The target was a bacterial dCMP deaminase.

Target sequence: MAEDHRWLRAAVELSRQCPPAREAFSVGAIVVDAHGRELSSGYSRETDEKVHAEESALSKLDRSNPALRGATMYSSMEPCSTRKSRPRSCTQLILDAGIPRVVFALREPPIFVDCEGAERLASAGVTVVELTELADAVRTINQL

Starting binder sequence: VKAPKKRRIYTAKELKIAAPKFKNRAEFRRILAKHERKFRARLARIRRRLGSGRHGRRRRRRLRRRAHARYKRELAEEILAKLAQ

Folding the sequences together gives this model.
Amino acid sequence: MAEDHRWLRAAVELSRQCPPAREAFSVGAIVVDAHGRELSSGYSRETDEKVHAEESALSKLDRSNPALRGATMYSSMEPCSTRKSRPRSCTQLILDAGIPRVVFALREPPIFVDCEGAERLASAGVTVVELTELADAVRTINQL
Amino acid sequence: VKAPKKRRIYTAKELKIAAPKFKNRAEFRRILAKHERKFRARLARIRRRLGSGRHGRRRRRRLRRRAHARYKRELAEEILAKLAQ
């Protein structure tokens, strides 16, 4: 619990580095192994105008890394569940990586899309934890 | 003074632009939370009636789209009405 708040706070702080966007949320993501060591991090629009935080973090990892099967993904906002102009949603990328646990601060406000990331992850057997202590910080970062 | 209002379908961009203009941030967040709660309650009812598996997937998707459109319309109507005051 204390470790989850620490990592989630780090993901929220990382989201402050996102390039500005009027029609997208600013999100930070950190993947942590079962021993509390950071495997990767990423943030919205880190490498191009469309990349999501979770997608960027996962792109830096070998999909075969066995540490992923005990990892937690910390994301400042609920991973997206909608396939738009991308082949796979962030929810699907997390499932494909075999990550068993996801922690986030704020459910994605359905302003842009109807997001069911938390529900999809949970029904696939992923442990989903929402820690709302930092939700207002995420709202402020996103001008909400 | 205006003619009868047409119901608009507000884009996400219009709502995002309006958000910073709302002076009372606590009130703005209360309005957001209210409409999100209503939306989530509708989604929960759909899930209870039609489940979460493959059976009924097309019908669930259709009902979700309707609930989402209602959320966006009602949220925009309230935000814009409050901004006009």

All structures and binding changes described here were predicted by computer, and none was measured in the lab.

Benchmarked against the working design (the best so far, here the starting binder), the H68K/K72L mutant ranked far lower for predicted binding. In the binder's third helix, H68 had hydrogen-bonded to the backbone of target P110 and rested against P110, V113 and D114, while K72 only grazed P110 and I111. The mutant could not be placed reliably, and the loss could not be assigned to either edit.

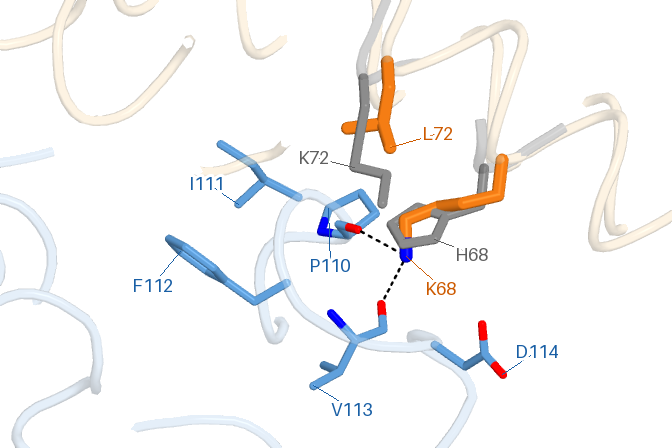
H68K and K72L beside target P110 to D114, with old side chains gray, new ones orange and target residues blue. The close-ups each come from a single predicted structure, whose polar contacts are dashed; the text counts only contacts that most of the models share.

The H68R mutant looked like a worse binder than the working design in the prediction. Arginine hydrogen-bonded to the backbone of target P110, I111 and F112 but gave up D114. Contacts shifted elsewhere too: binder R40 gained a salt bridge to target E78, while binder K13 lost one to target E23. The compact histidine may have fitted this loop better, despite making fewer hydrogen bonds.

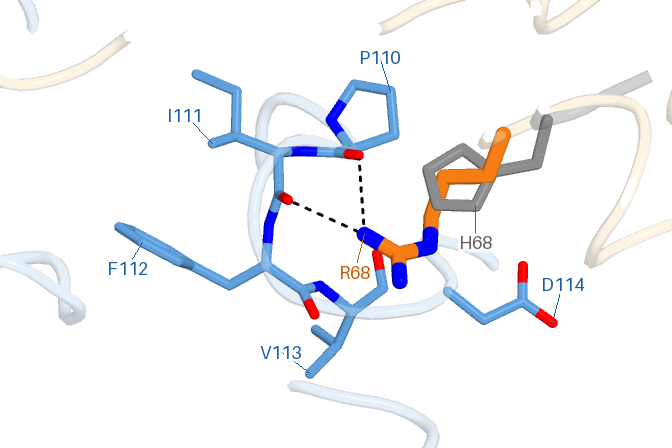
H68R beside target P110 to D114.

On a quick pass, R65A seemed neutral for predicted binding and was not kept. Neither side chain at this third-helix position touched the target consistently, which probably explained the tolerance.

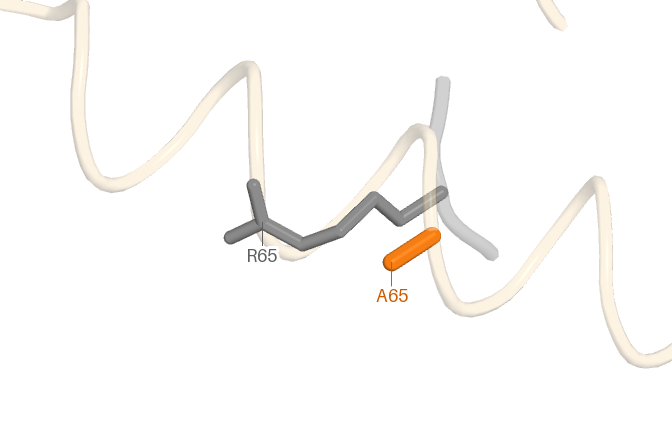
R65A, with no target residue close enough to draw.

In comparison to the working design, the binder carrying R40W showed a large loss of predicted affinity. R40, in the second helix, had hydrogen-bonded to the backbone of target E108, though it lay near the like-charged R107. Tryptophan left no dependable model of the complex, perhaps because a bulky ring suited these charged surroundings poorly.

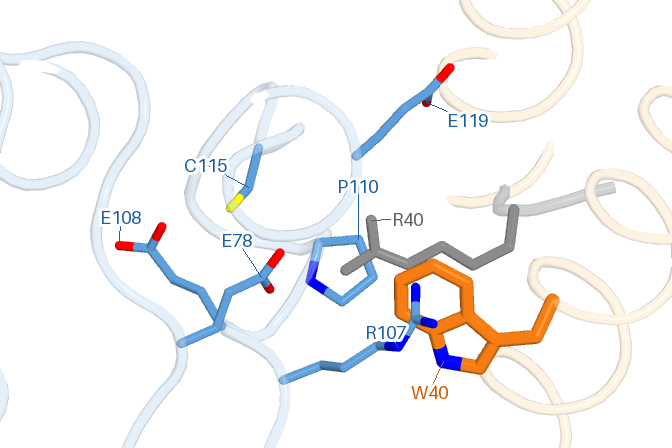
R40W near target E78, R107, E108 and P110.

With R54A present, the binder's predicted hold on the target stayed about the same, and the working design stood. This loop position made no lasting contact before or after. Binder R40 lost its hydrogen bond to target E108, suggesting that this bond was dispensable.

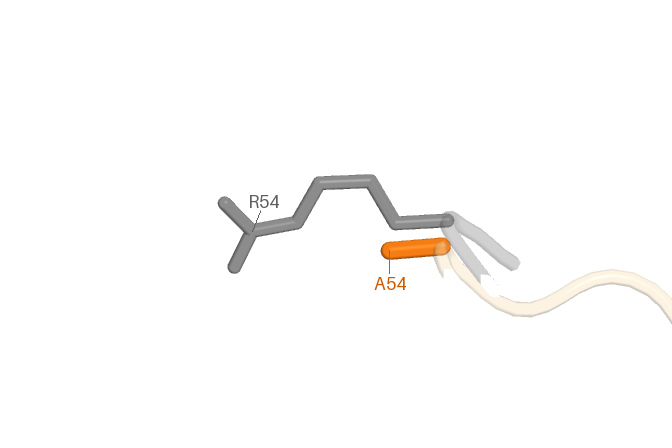
R54A, with the old binder laid onto the new pose and no target residue close enough to draw.

For the L15K/K16R mutant, predicted binding worsened sharply. In the first helix, L15 had lain against target I111, and K16 against target R22. No trustworthy arrangement emerged afterward. Placing a charge against hydrophobic I111 was a plausible cause, but the edits were not tested separately.

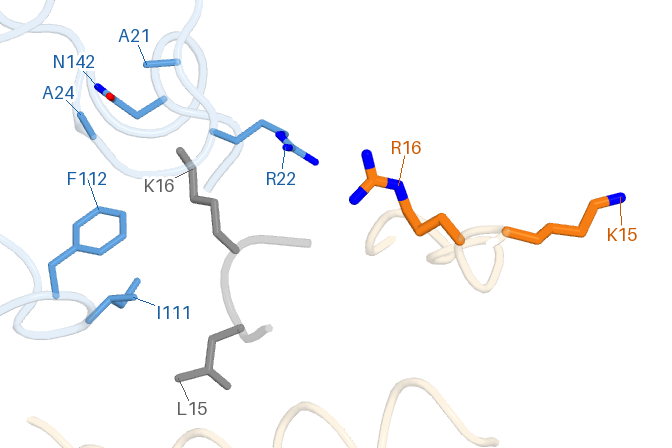
L15K and K16R laid onto the earlier design's pose, near target R22, I111 and F112.

Set against the working design, the R25Y mutant ranked much lower for predicted binding. R25, in the second helix, had hydrogen-bonded to the backbone of L144, the target's terminal residue. The mutant's placement was uncertain, possibly because tyrosine could not reproduce arginine's flexible reach to backbone oxygens.

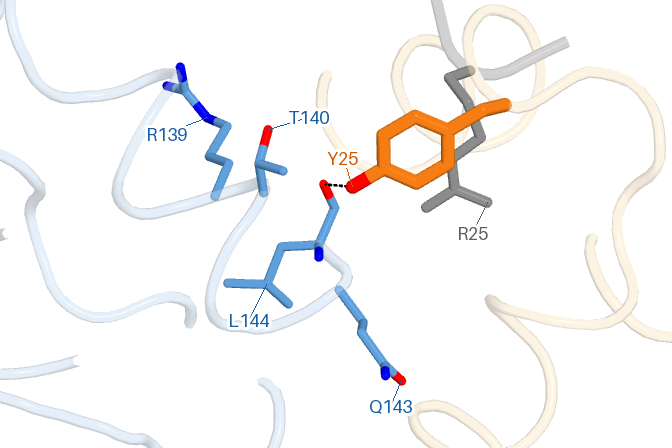
R25Y near target R139, T140, Q143 and L144.

The R40E mutant looked like a weaker binder in the model. Reversing the charge might have relieved repulsion from target R107, yet glutamate found no stable partner. Considered with R40W, this suggested that a flexible, positive side chain suited the site, perhaps because the acidic target residues E78 and E108 were also nearby.

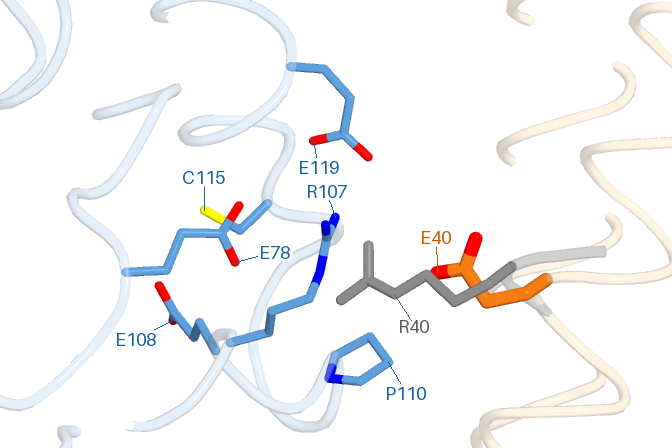
R40E near target E78, R107, E108 and E119.

At a glance, R64L seemed to hurt predicted binding badly. From the third helix, R64 had formed salt bridges with target D114 and E116. Leucine could pair with neither carboxylate, a likely reason that the complex no longer modelled convincingly.

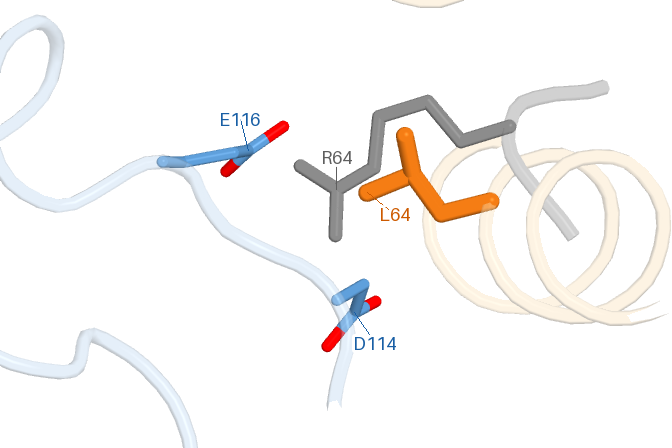
R64L beside target D114 and E116.

Relative to the working design, the binder carrying F39T showed a steep drop in predicted affinity. The F39 ring, in the second helix, had pressed against target P110 and D114. Threonine gave no reliable binding position, presumably being too small to cover that surface.

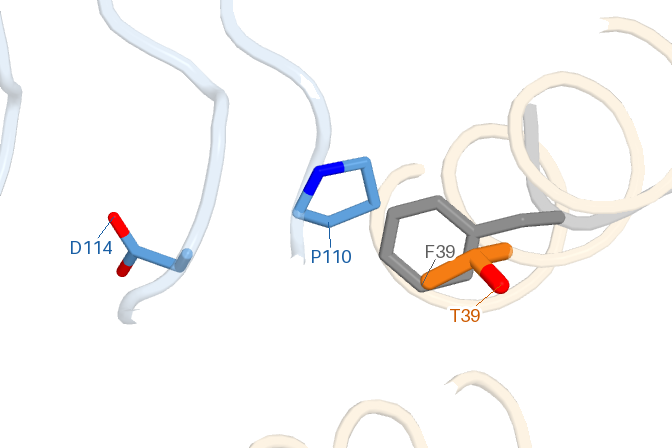
F39T beside target P110 and D114.

With A12G and L75F both present, the binder's predicted hold tightened, and this mutant became the working design. In the first helix, A12 had nestled against target I111 and F112, which glycine only brushed. In the third, L75 had made no consistent contact, whereas phenylalanine reached I111. The new hydrophobic contact may have helped, or glycine may have made room, but neither edit was isolated.

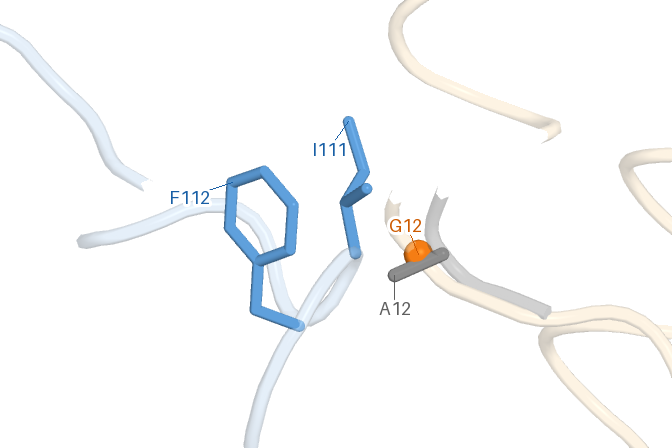
A12G beside target I111 and F112.

In the case of A19M/Y71R, predicted binding worsened greatly. A19, in the first helix, had only skimmed target Q143 and L144, while Y71, in the third, had leaned on target P110. The mutant had no credible pose. Aromatic rings sit well against proline, so losing Y71 may have mattered, as might crowding by methionine.

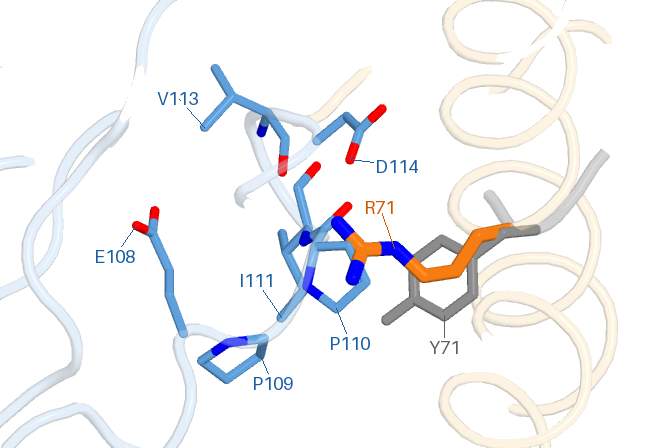
Y71R laid onto the earlier design's pose, near target E108 to I111, V113 and D114.

Measured against the working design's prediction, the R29K/R64M mutant ranked far lower. R29, in the second helix, had made a salt bridge to target D136, hydrogen-bonded to T140 and the L144 backbone, and touched L144 and the like-charged R139. R64 had paired with target D114 and E116. The resulting complex was too uncertain to interpret. Lysine offered fewer hydrogen-bond donors, but removing the charge at 64 might have been enough, as R64L had suggested.

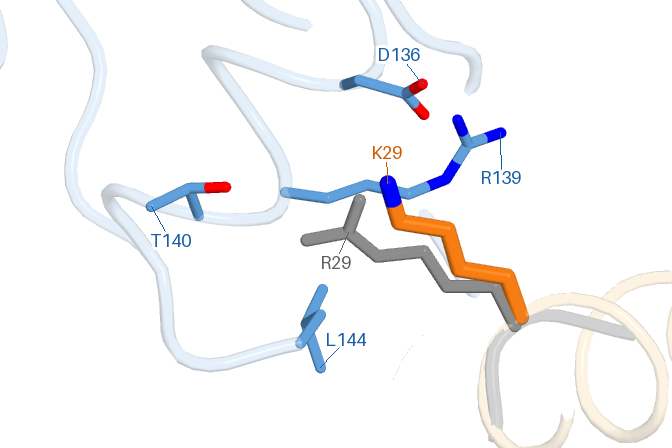
R29K laid onto the earlier design's pose, near target D136, R139, T140 and L144.

The E36D/Y71R mutant looked like a much poorer binder in the prediction. E36, in the second helix, had rested on target P109 and P110, and Y71 on P110. The mutant could not be positioned with confidence. Both mutants containing Y71R had fared badly, casting suspicion on it, although the shorter aspartate could also have weakened the proline contacts.

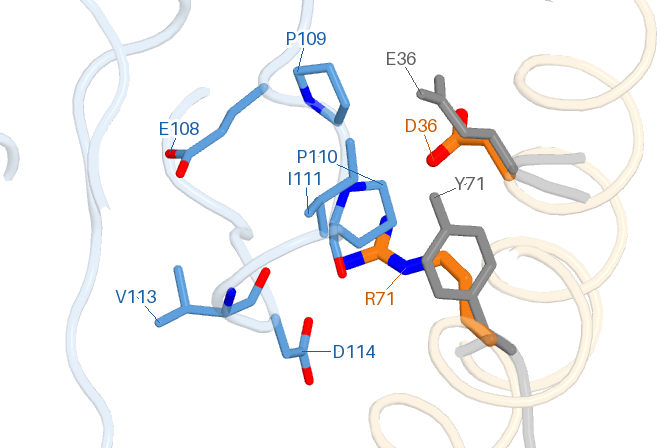
E36D and Y71R laid onto the earlier design's pose, near target P109, P110 and I111.

On a quick look, K16Y seemed to help predicted binding, and it joined A12G and L75F in the working design. By this stage, binder K16 had been hydrogen-bonding to the backbone of target A21 and A24 and touching F112. Tyrosine instead lay against R22, F25, F112, N142 and L144, and hydrogen-bonded to the N142 backbone. Its ring probably filled this partly aromatic site more fully while still supplying a polar group.

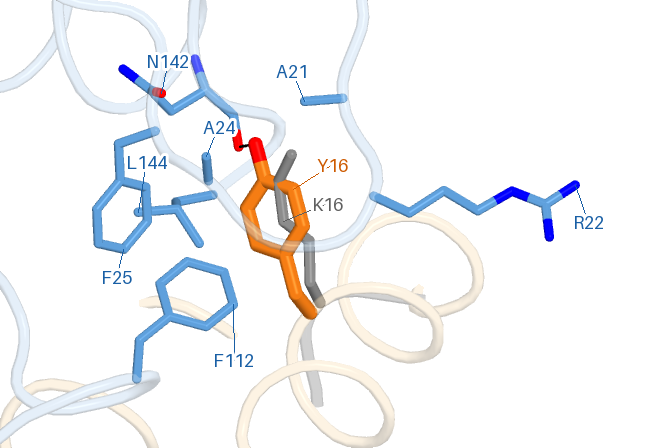
K16Y among target A21, R22, A24, F25, F112, N142 and L144.

Compared with the working design, the binder carrying P20F and L32E showed a severe loss of predicted affinity. P20, in the first helix, had made only glancing contact with target Q143, as had L32, in the second, with target I111. The mutant yielded no dependable complex, which such light contacts did not explain. Either edit might have disturbed the binder's own fold.

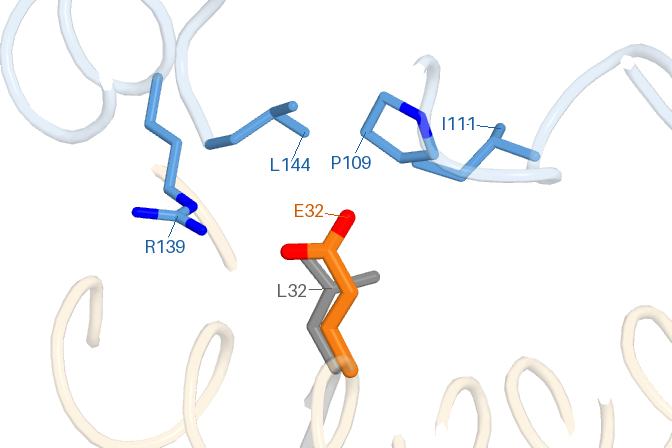
L32E laid onto the earlier design's pose, near target P109, I111, R139 and L144.

With R60Y present, the binder's predicted hold loosened. R60, in the third helix, had not engaged the target consistently, whereas tyrosine touched and hydrogen-bonded to target E116. Binder R47 also gained a salt bridge to E116, and binder R64 made closer contact with target D114. These gains did not explain the decline, a reminder that added contacts need not improve a design.

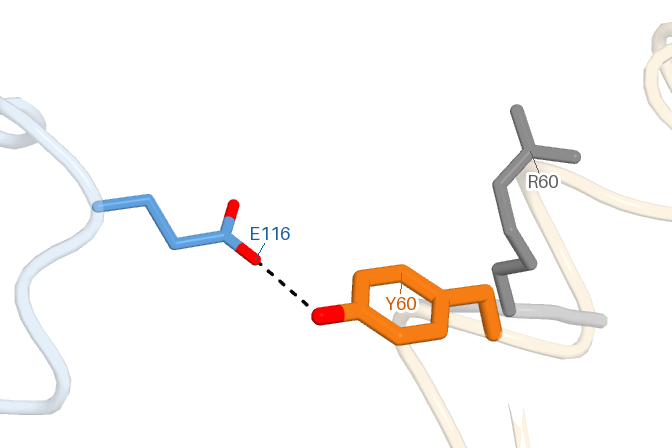
R60Y beside target E116.

The best design overall carried A12G, K16Y and L75F. It ranked far above the starting binder for predicted binding, with a confidently modelled interface.

Final binder sequence: VKAPKKRRIYTGKELYIAAPKFKNRAEFRRILAKHERKFRARLARIRRRLGSGRHGRRRRRRLRRRAHARYKREFAEEILAKLAQ

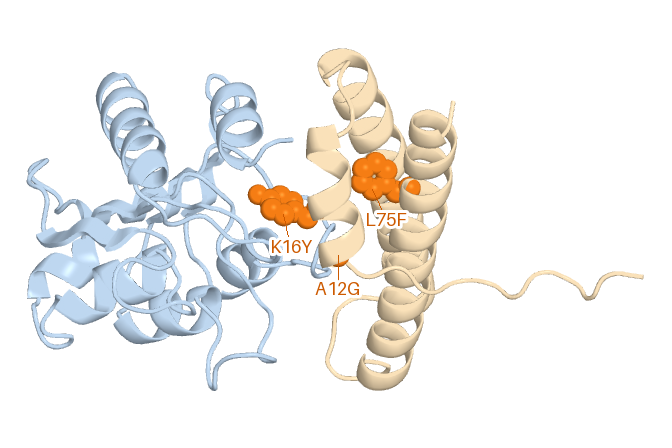
The whole final complex, with the target pale blue, the binder pale orange and side chains that differ from the start shown as orange spheres.

The predictions favored a binder that covered the target's P110 to D114 loop with rings and hydrophobic side chains: F39, H68 and Y71 around target P110, and L15 against target I111. They also favored tyrosine at binder position 16, between target F25, F112 and L144. G12 and F75 were supported only as a pair, and neither was among the final model's main contacts.

Around these surfaces, the predictions favored arginines: binder R64 for target D114 and E116, R25 for the target's terminal backbone, and R40 near target E108. Binder R29 linked target D136, T140 and L144, though it was never edited alone, and neither was L15 or Y71. Binder positions 54 and 65 tolerated alanine without predicted gain. The changes to avoid were removing the charge at 64, shrinking the ring at 39, replacing H68 with a long basic side chain, putting tyrosine at 25 or 60, and putting tryptophan or glutamate at 40.